# Changes to a minibinder against a DUF1203 protein

The target was a DUF1203 domain-containing protein from Pseudomonadota.

Target sequence: MTYRINGLAPDPFLKFYGLSDAALAESGVIRYEVETCPGFPDRIGMKDIAPGENALLLNYEHLPVSSPYRSCHAIFVQEGADRAYDRVGVVPEVMTRRAIALRGVDERGFIVDADIAQGNEIEPLIHRLFENSAVDYIHAHHAHNAKHGCFSGLIERV

Starting binder sequence: NHELELLERKISEKLEVLRELLESAEETLRELEAESGGDEDDPVIKAYRRAIRAIRRAIARARGQRYRVRQAREEAASSASSQ

In silico complex, binder last:
Amino acid sequence: MTYRINGLAPDPFLKFYGLSDAALAESGVIRYEVETCPGFPDRIGMKDIAPGENALLLNYEHLPVSSPYRSCHAIFVQEGADRAYDRVGVVPEVMTRRAIALRGVDERGFIVDADIAQGNEIEPLIHRLFENSAVDYIHAHHAHNAKHGCFSGLIERV
Amino acid sequence: NHELELLERKISEKLEVLRELLESAEETLRELEAESGGDEDDPVIKAYRRAIRAIRRAIARARGQRYRVRQAREEAASSASSQ
């Protein structure tokens, strides 16, 4: 059993690229010029956005399920990103450097198992959650970043 | 509709040029950083970082422009089909 971790496809965000701040604000999107790193995790490429680059802060439905767990939250994406992170059997550094909550989501969209891990404990937790046959995929979020987009990514069996 | 097709092609060509320029600038910056031991105050390194930011912003603008042209083409094709 192995796993795949994916960033968000850029497609839903292309419409925002290159717009004025006023046009962005009409959609509730805010552009930030990043001043510090880490601090602005890009959900497309799954890396911290470098100082001097532009980040877009926007509301995203990161758990688009029909169950009561349906969730939206503010996230950052790097303006201009065109390729989602996609790796098999590798946990990205943006996840390993932080405490991360992994939530097993079943086919009905219910969270049926969960735990918190950091560093080299993340991969064993992924395997443990996938031992539960009810778990369809894993929803990941940063355990201690309630202010700046908790959602981190989705993890699937391969 | 033909004019939108030509515009999309022109934007895609610009993106290809910008991506090549970005790759070259990033490679040069990596070499400069290795030589300097990571001196953040080096004026040549600073200039390359500014140039790379400008190129990335141009790429972001071009990607957004291409998306909007593609949407206009889809809308034009849809209107023609429904008539």

Every structure and every effect on binding described here was computed, not measured.

## Trial 1: R53→W, R57→N, A60→D, R68→M

These four changes to the binder's second helix were predicted to diminish binding greatly. The variant could not be placed reliably on the target. Binder R57 had formed a salt bridge with target E33, and binder R68 had hydrogen-bonded to the backbone of target K15 and Y17. Losing these bonds may have hurt, as may putting an aspartate beside target E79.

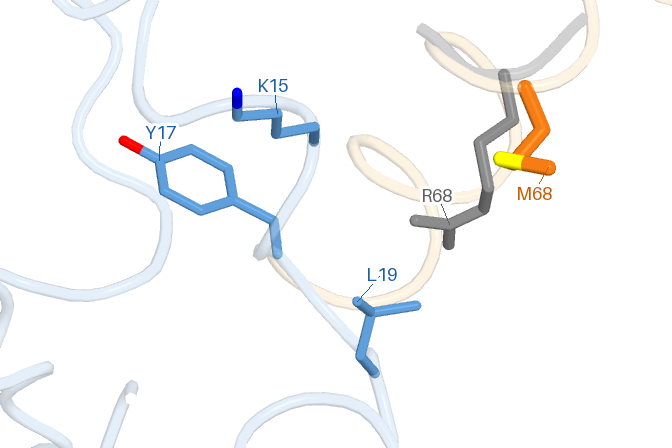
R68→M overlaid on the parent's pose near target K15, Y17 and L19, with the old side chain gray, the new one orange and target residues blue. These views use one predicted model apiece and draw its polar contacts as dashes; the text goes by what most predictions agree on, which may be fewer bonds.

## Trial 2: R53→Q, R57→F, A60→L, Y67→G

This set scored below the parent sequence, still the starting design. No dependable pose emerged. Binder Y67 had rested against target L14 and K15, which glycine has no side chain to do, and phenylalanine could not replace the salt bridge of binder R57. The separate costs remained unknown.

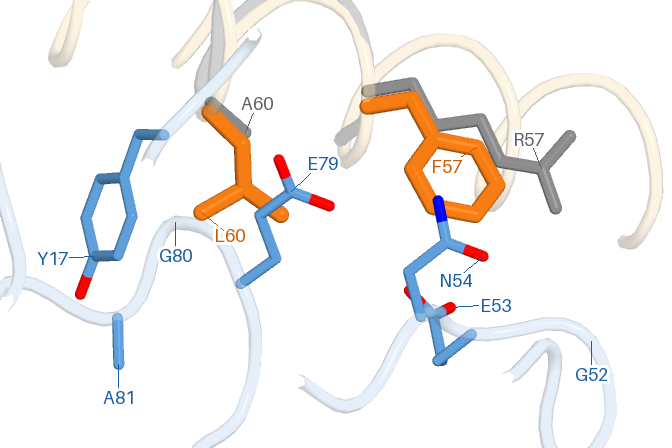
R57→F and A60→L overlaid on the parent's pose near target G52, E53 and E79.

## Trial 3: Y67→W

Alone, Y67→W came out behind in the prediction. Its binding position was uncertain. Tryptophan is aromatic too, but its larger ring system may have fitted poorly against target L14 and the hydrocarbon stem of K15.

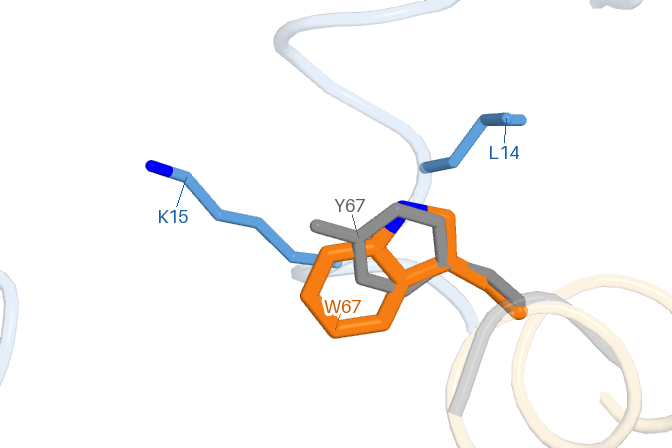
Y67→W overlaid on the parent's pose beside target L14 and K15.

## Trial 4: Y67→W, R68→E

The pair was far inferior to the parent sequence by the score. It had no reliable pose. Since it fell further than Y67→W alone, R68→E probably added a cost: glutamate cannot donate the hydrogen bonds that arginine had offered the target backbone.

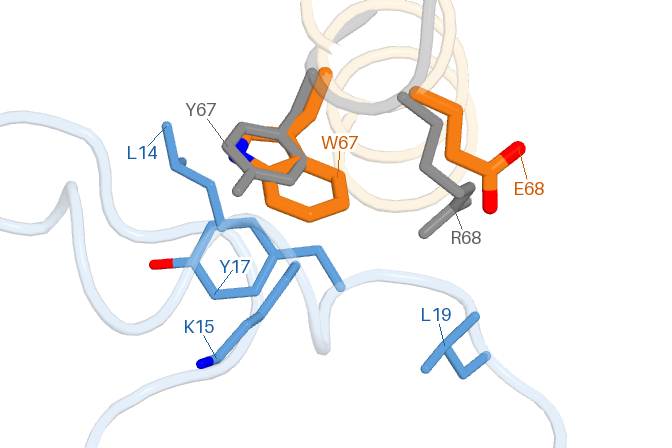
R68→E and Y67→W overlaid on the parent's pose near target L14, K15 and Y17.

## Trial 5: R61→E, R63→K, G64→H, Y67→H

This variant scored about level with the parent sequence and was not kept. It adopted a different pose, in which none of the new residues touched the target consistently. Binder R63 had contacted target G80 and D82, and binder Y67 target L14 and K15. The tie therefore said little about what suited the original arrangement.

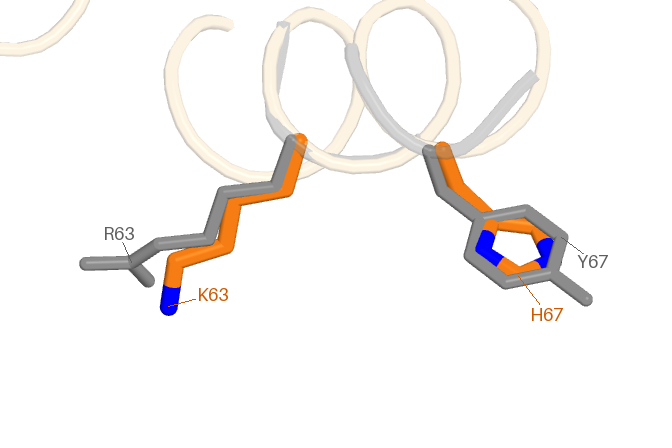
R63→K and Y67→H, with the old binder overlaid on the new pose and no target residue near enough to draw.

## Trial 6: R53→H, R68→D

With these two changes, the design was expected to be a weaker binder. Its placement was unresolved. Binder R53 had lain against target G52. At binder position 68, a short acidic side chain was probably a poor partner for the target's backbone carbonyls.

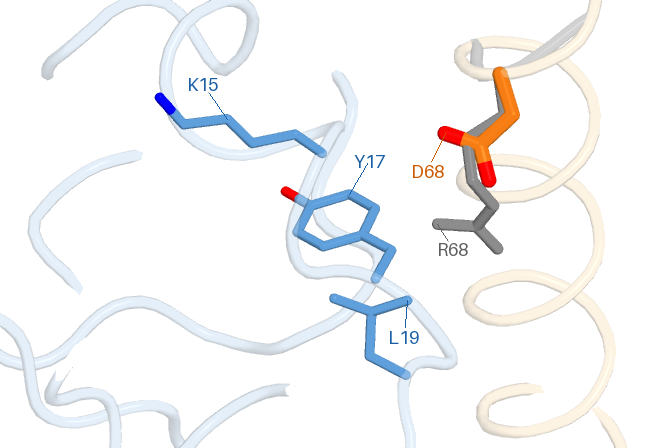
R68→D overlaid on the parent's pose near target K15, Y17 and L19.

## Trial 7: R53→G, R68→Q

This combination scored below the parent sequence. No trustworthy pose was found. Glycine removed the side chain that had covered target G52, and it tends to destabilize helices. Glutamine can donate hydrogen bonds, but may have lacked the reach of binder R68.

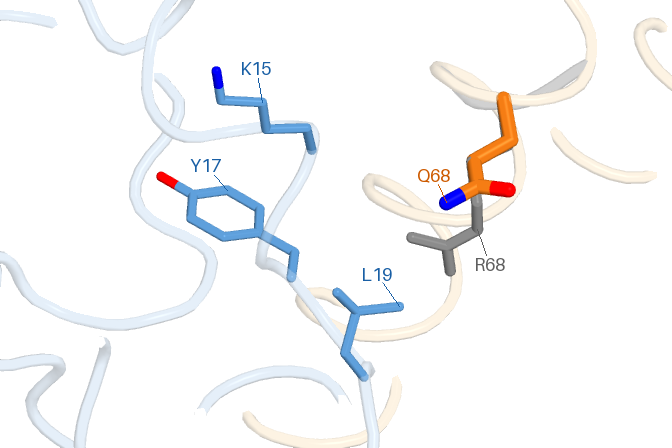
R68→Q overlaid on the parent's pose near target K15, Y17 and L19.

## Trial 8: R56→P, A60→I

Together, these came out far behind in the prediction. The complex had no well-defined arrangement. Proline removed the salt bridge between binder R56 and target E53 and may have distorted the helix. Isoleucine may also have been too bulky where binder A60 had met target E79.

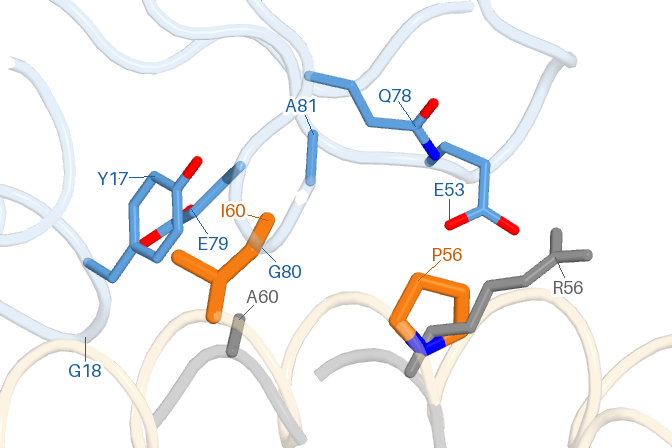
A60→I and R56→P overlaid on the parent's pose near target E53 and E79.

## Trial 9: R56→E, R61→L

These changes were predicted to diminish binding. The pose was uncertain. Binder R61 had only grazed target G18, so the likelier cause was the charge reversal at binder position 56, which would set one glutamate against another, target E53.

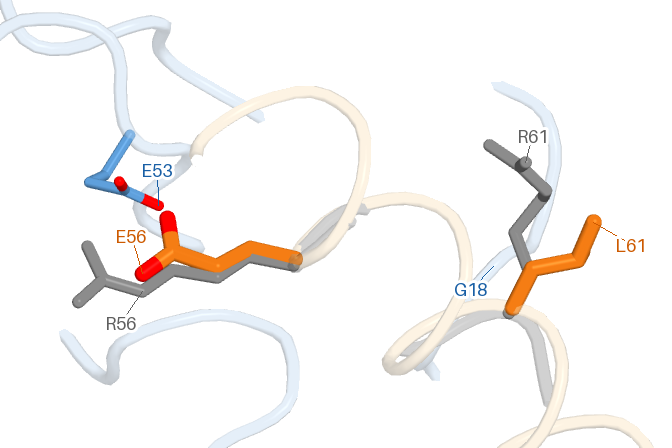
R56→E and R61→L overlaid on the parent's pose near target G18 and E53.

## Trial 10: R57→Q

The single change R57→Q was inferior by the score. It left no convincing pose. Binder R57 had reached both target E33 and the backbone of target G52. Glutamine is polar but shorter and neutral, suggesting that this site needed length, positive charge or both.

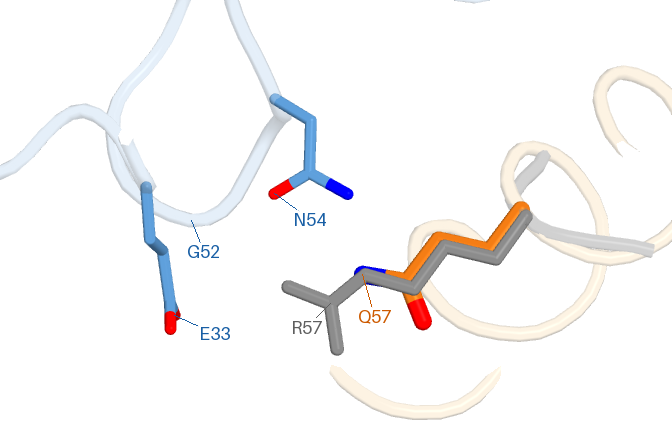
R57→Q near target E33, G52 and N54.

## Trial 11: R19→Y, R57→K

This pair was predicted to boost binding and became the parent sequence. Binder K57 kept the hydrogen bond to the backbone of target G52, though the salt bridge to target E33 was not seen. Position 19, in the binder's first helix, made no consistent contact before or after.

Elsewhere, binder R61 settled against target G18, binder R68 against target L19, and binder R63 gained a hydrogen bond to the backbone of target A81. A small adjustment in fit may have helped, but neither change could be credited alone.

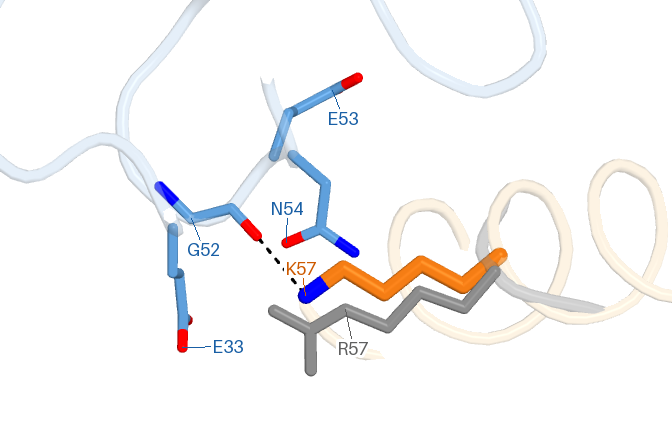
R57→K near target E33, G52, E53 and N54.

## Trial 12: E33→R, E35→R, I52→V, R53→V

These four binder changes came out ahead in the prediction and were carried forward. Binder positions 33, 35 and 52 had no persistent target contact in either design. Binder V53 lay against target G52 and E53, as arginine had in the parent sequence, so that contact apparently needed no charge.

Binder Y19 now touched and hydrogen-bonded to target D82, and binder R63 met target Y17, while binder R61 left target G18. A more positive binder may have suited this acidic surface, but the individual contributions were unresolved.

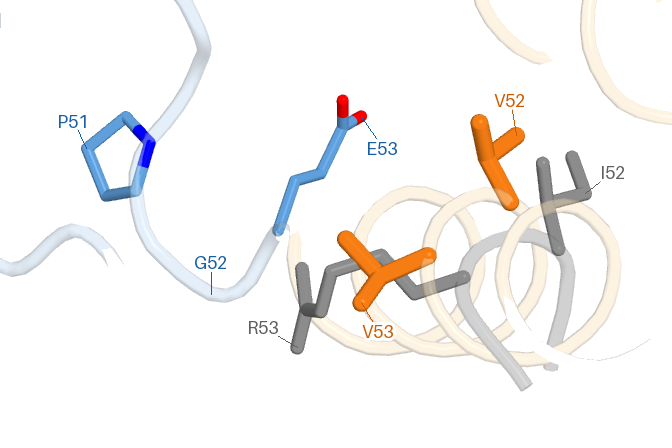
R53→V and I52→V near target P51, G52 and E53.

## Trial 13: R49→H, R56→M, Y67→E, R68→I

This variant scored far below the new parent sequence. It could not be positioned with confidence. Binder R49 had merely brushed target P51, but the other changes removed the groups that had bridged to target E53, covered target L14 and K15, and bonded to the backbone of target Y17. These losses may have compounded.

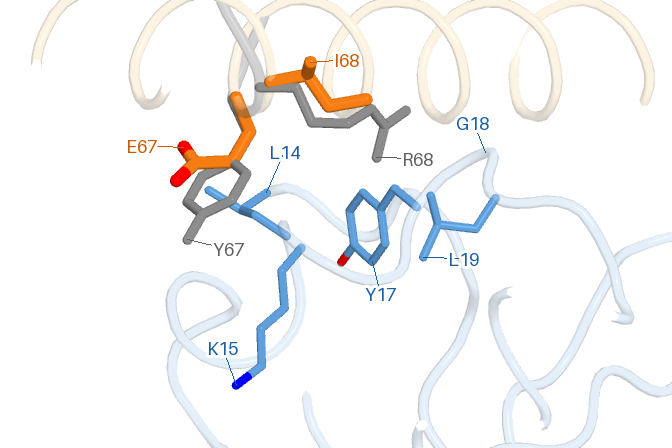
R68→I and Y67→E overlaid on the parent's pose near target L14, K15, Y17 and L19.

## Trial 14: R63→L

R63→L was superior by the score and entered the parent sequence. Binder R63 had lain against target Y17 and D82 and hydrogen-bonded to the backbone of target G80 and A81. Leucine gave up those bonds and nestled against target Y17 and G80. A compact nonpolar side chain probably suited the aromatic ring, and would cost less to strip of water than arginine.

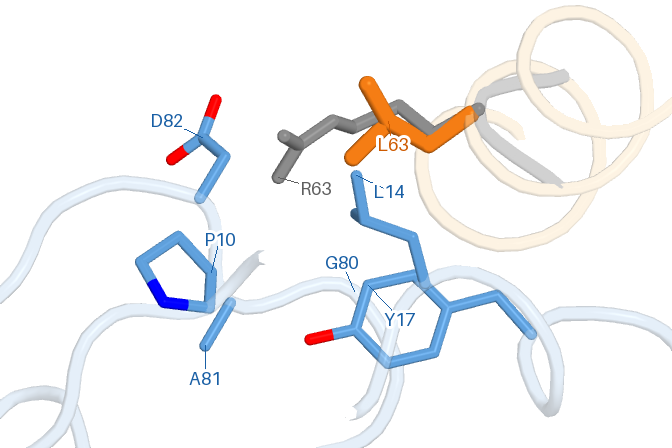
R63→L among target L14, Y17, G80, A81 and D82.

## Trial 15: R68→V

With R68→V, the design was expected to be a weaker binder, and the change was dropped. Arginine had hydrogen-bonded to the backbone of target Y17, whereas valine made no lasting contact. This isolated change supported a need for a long hydrogen-bond donor here.

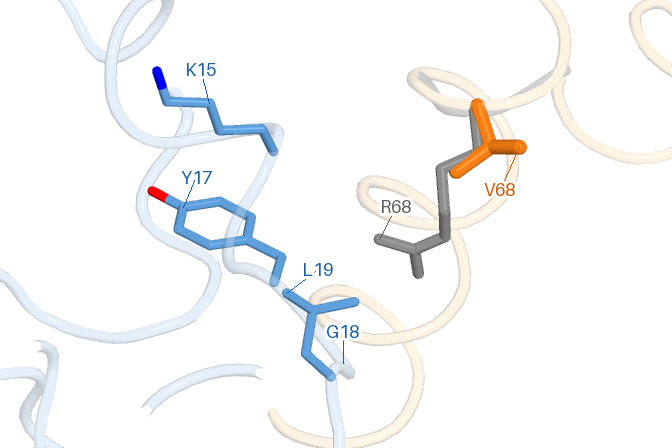
R68→V near target K15, Y17, G18 and L19.

## Trial 16: Y19→K

Y19→K left predicted binding essentially unchanged, and tyrosine was retained. Binder Y19 had touched and hydrogen-bonded to target D82, and lysine formed a salt bridge with it instead. The two interactions appeared to be of similar value.

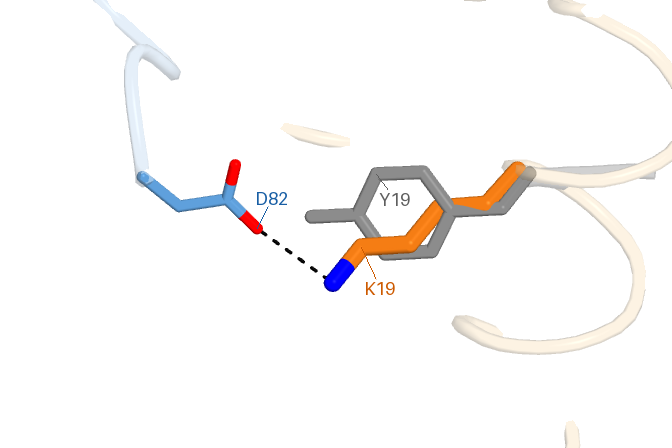
Y19→K beside target D82.

## The final design and the target's preferences

The best design came from trial 14 and carried R19→Y, E33→R, E35→R, I52→V, R53→V, R57→K and R63→L. It scored far above the starting design, with a confidently predicted interface.

Final binder sequence: NHELELLERKISEKLEVLYELLESAEETLRELRARSGGDEDDPVIKAYRRAVVAIRKAIARALGQRYRVRQAREEAASSASSQ

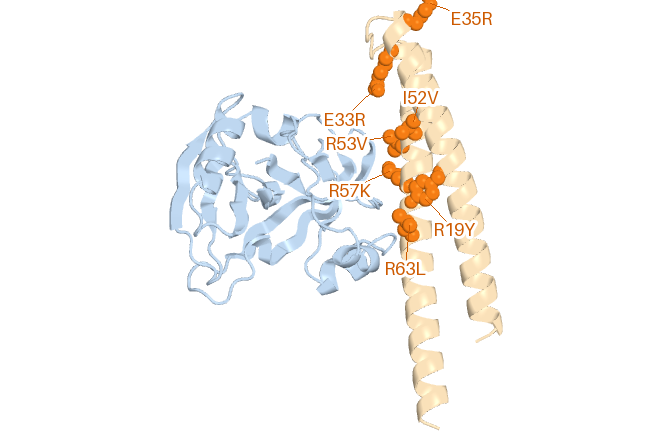
The final complex, with the target pale blue, the binder pale orange and side chains that differ from the start as orange spheres.

The predictions favored long, positive side chains at three positions on the binder's second helix. In the final model, binder R56 paired with target E53 despite the like charge of target K47 nearby. Binder K57 formed a salt bridge with target E33 and bonded to the backbone of target G52, and binder R68 bonded to the backbone of target Y17.

Close packing supplied most of the rest: binder L63 against target Y17 and G80, binder Y67 against target L14 and K15, binder V53 against target G52, and the small binder A60 against target E79. At binder position 19, either tyrosine or lysine served target D82.

The predictions argued most directly against glutamine at binder position 57, tryptophan at 67 and valine at 68. Variants with acidic residues at binder positions 56, 60 or 68, proline at 56, or larger side chains at 60 also scored lower, though always alongside other changes.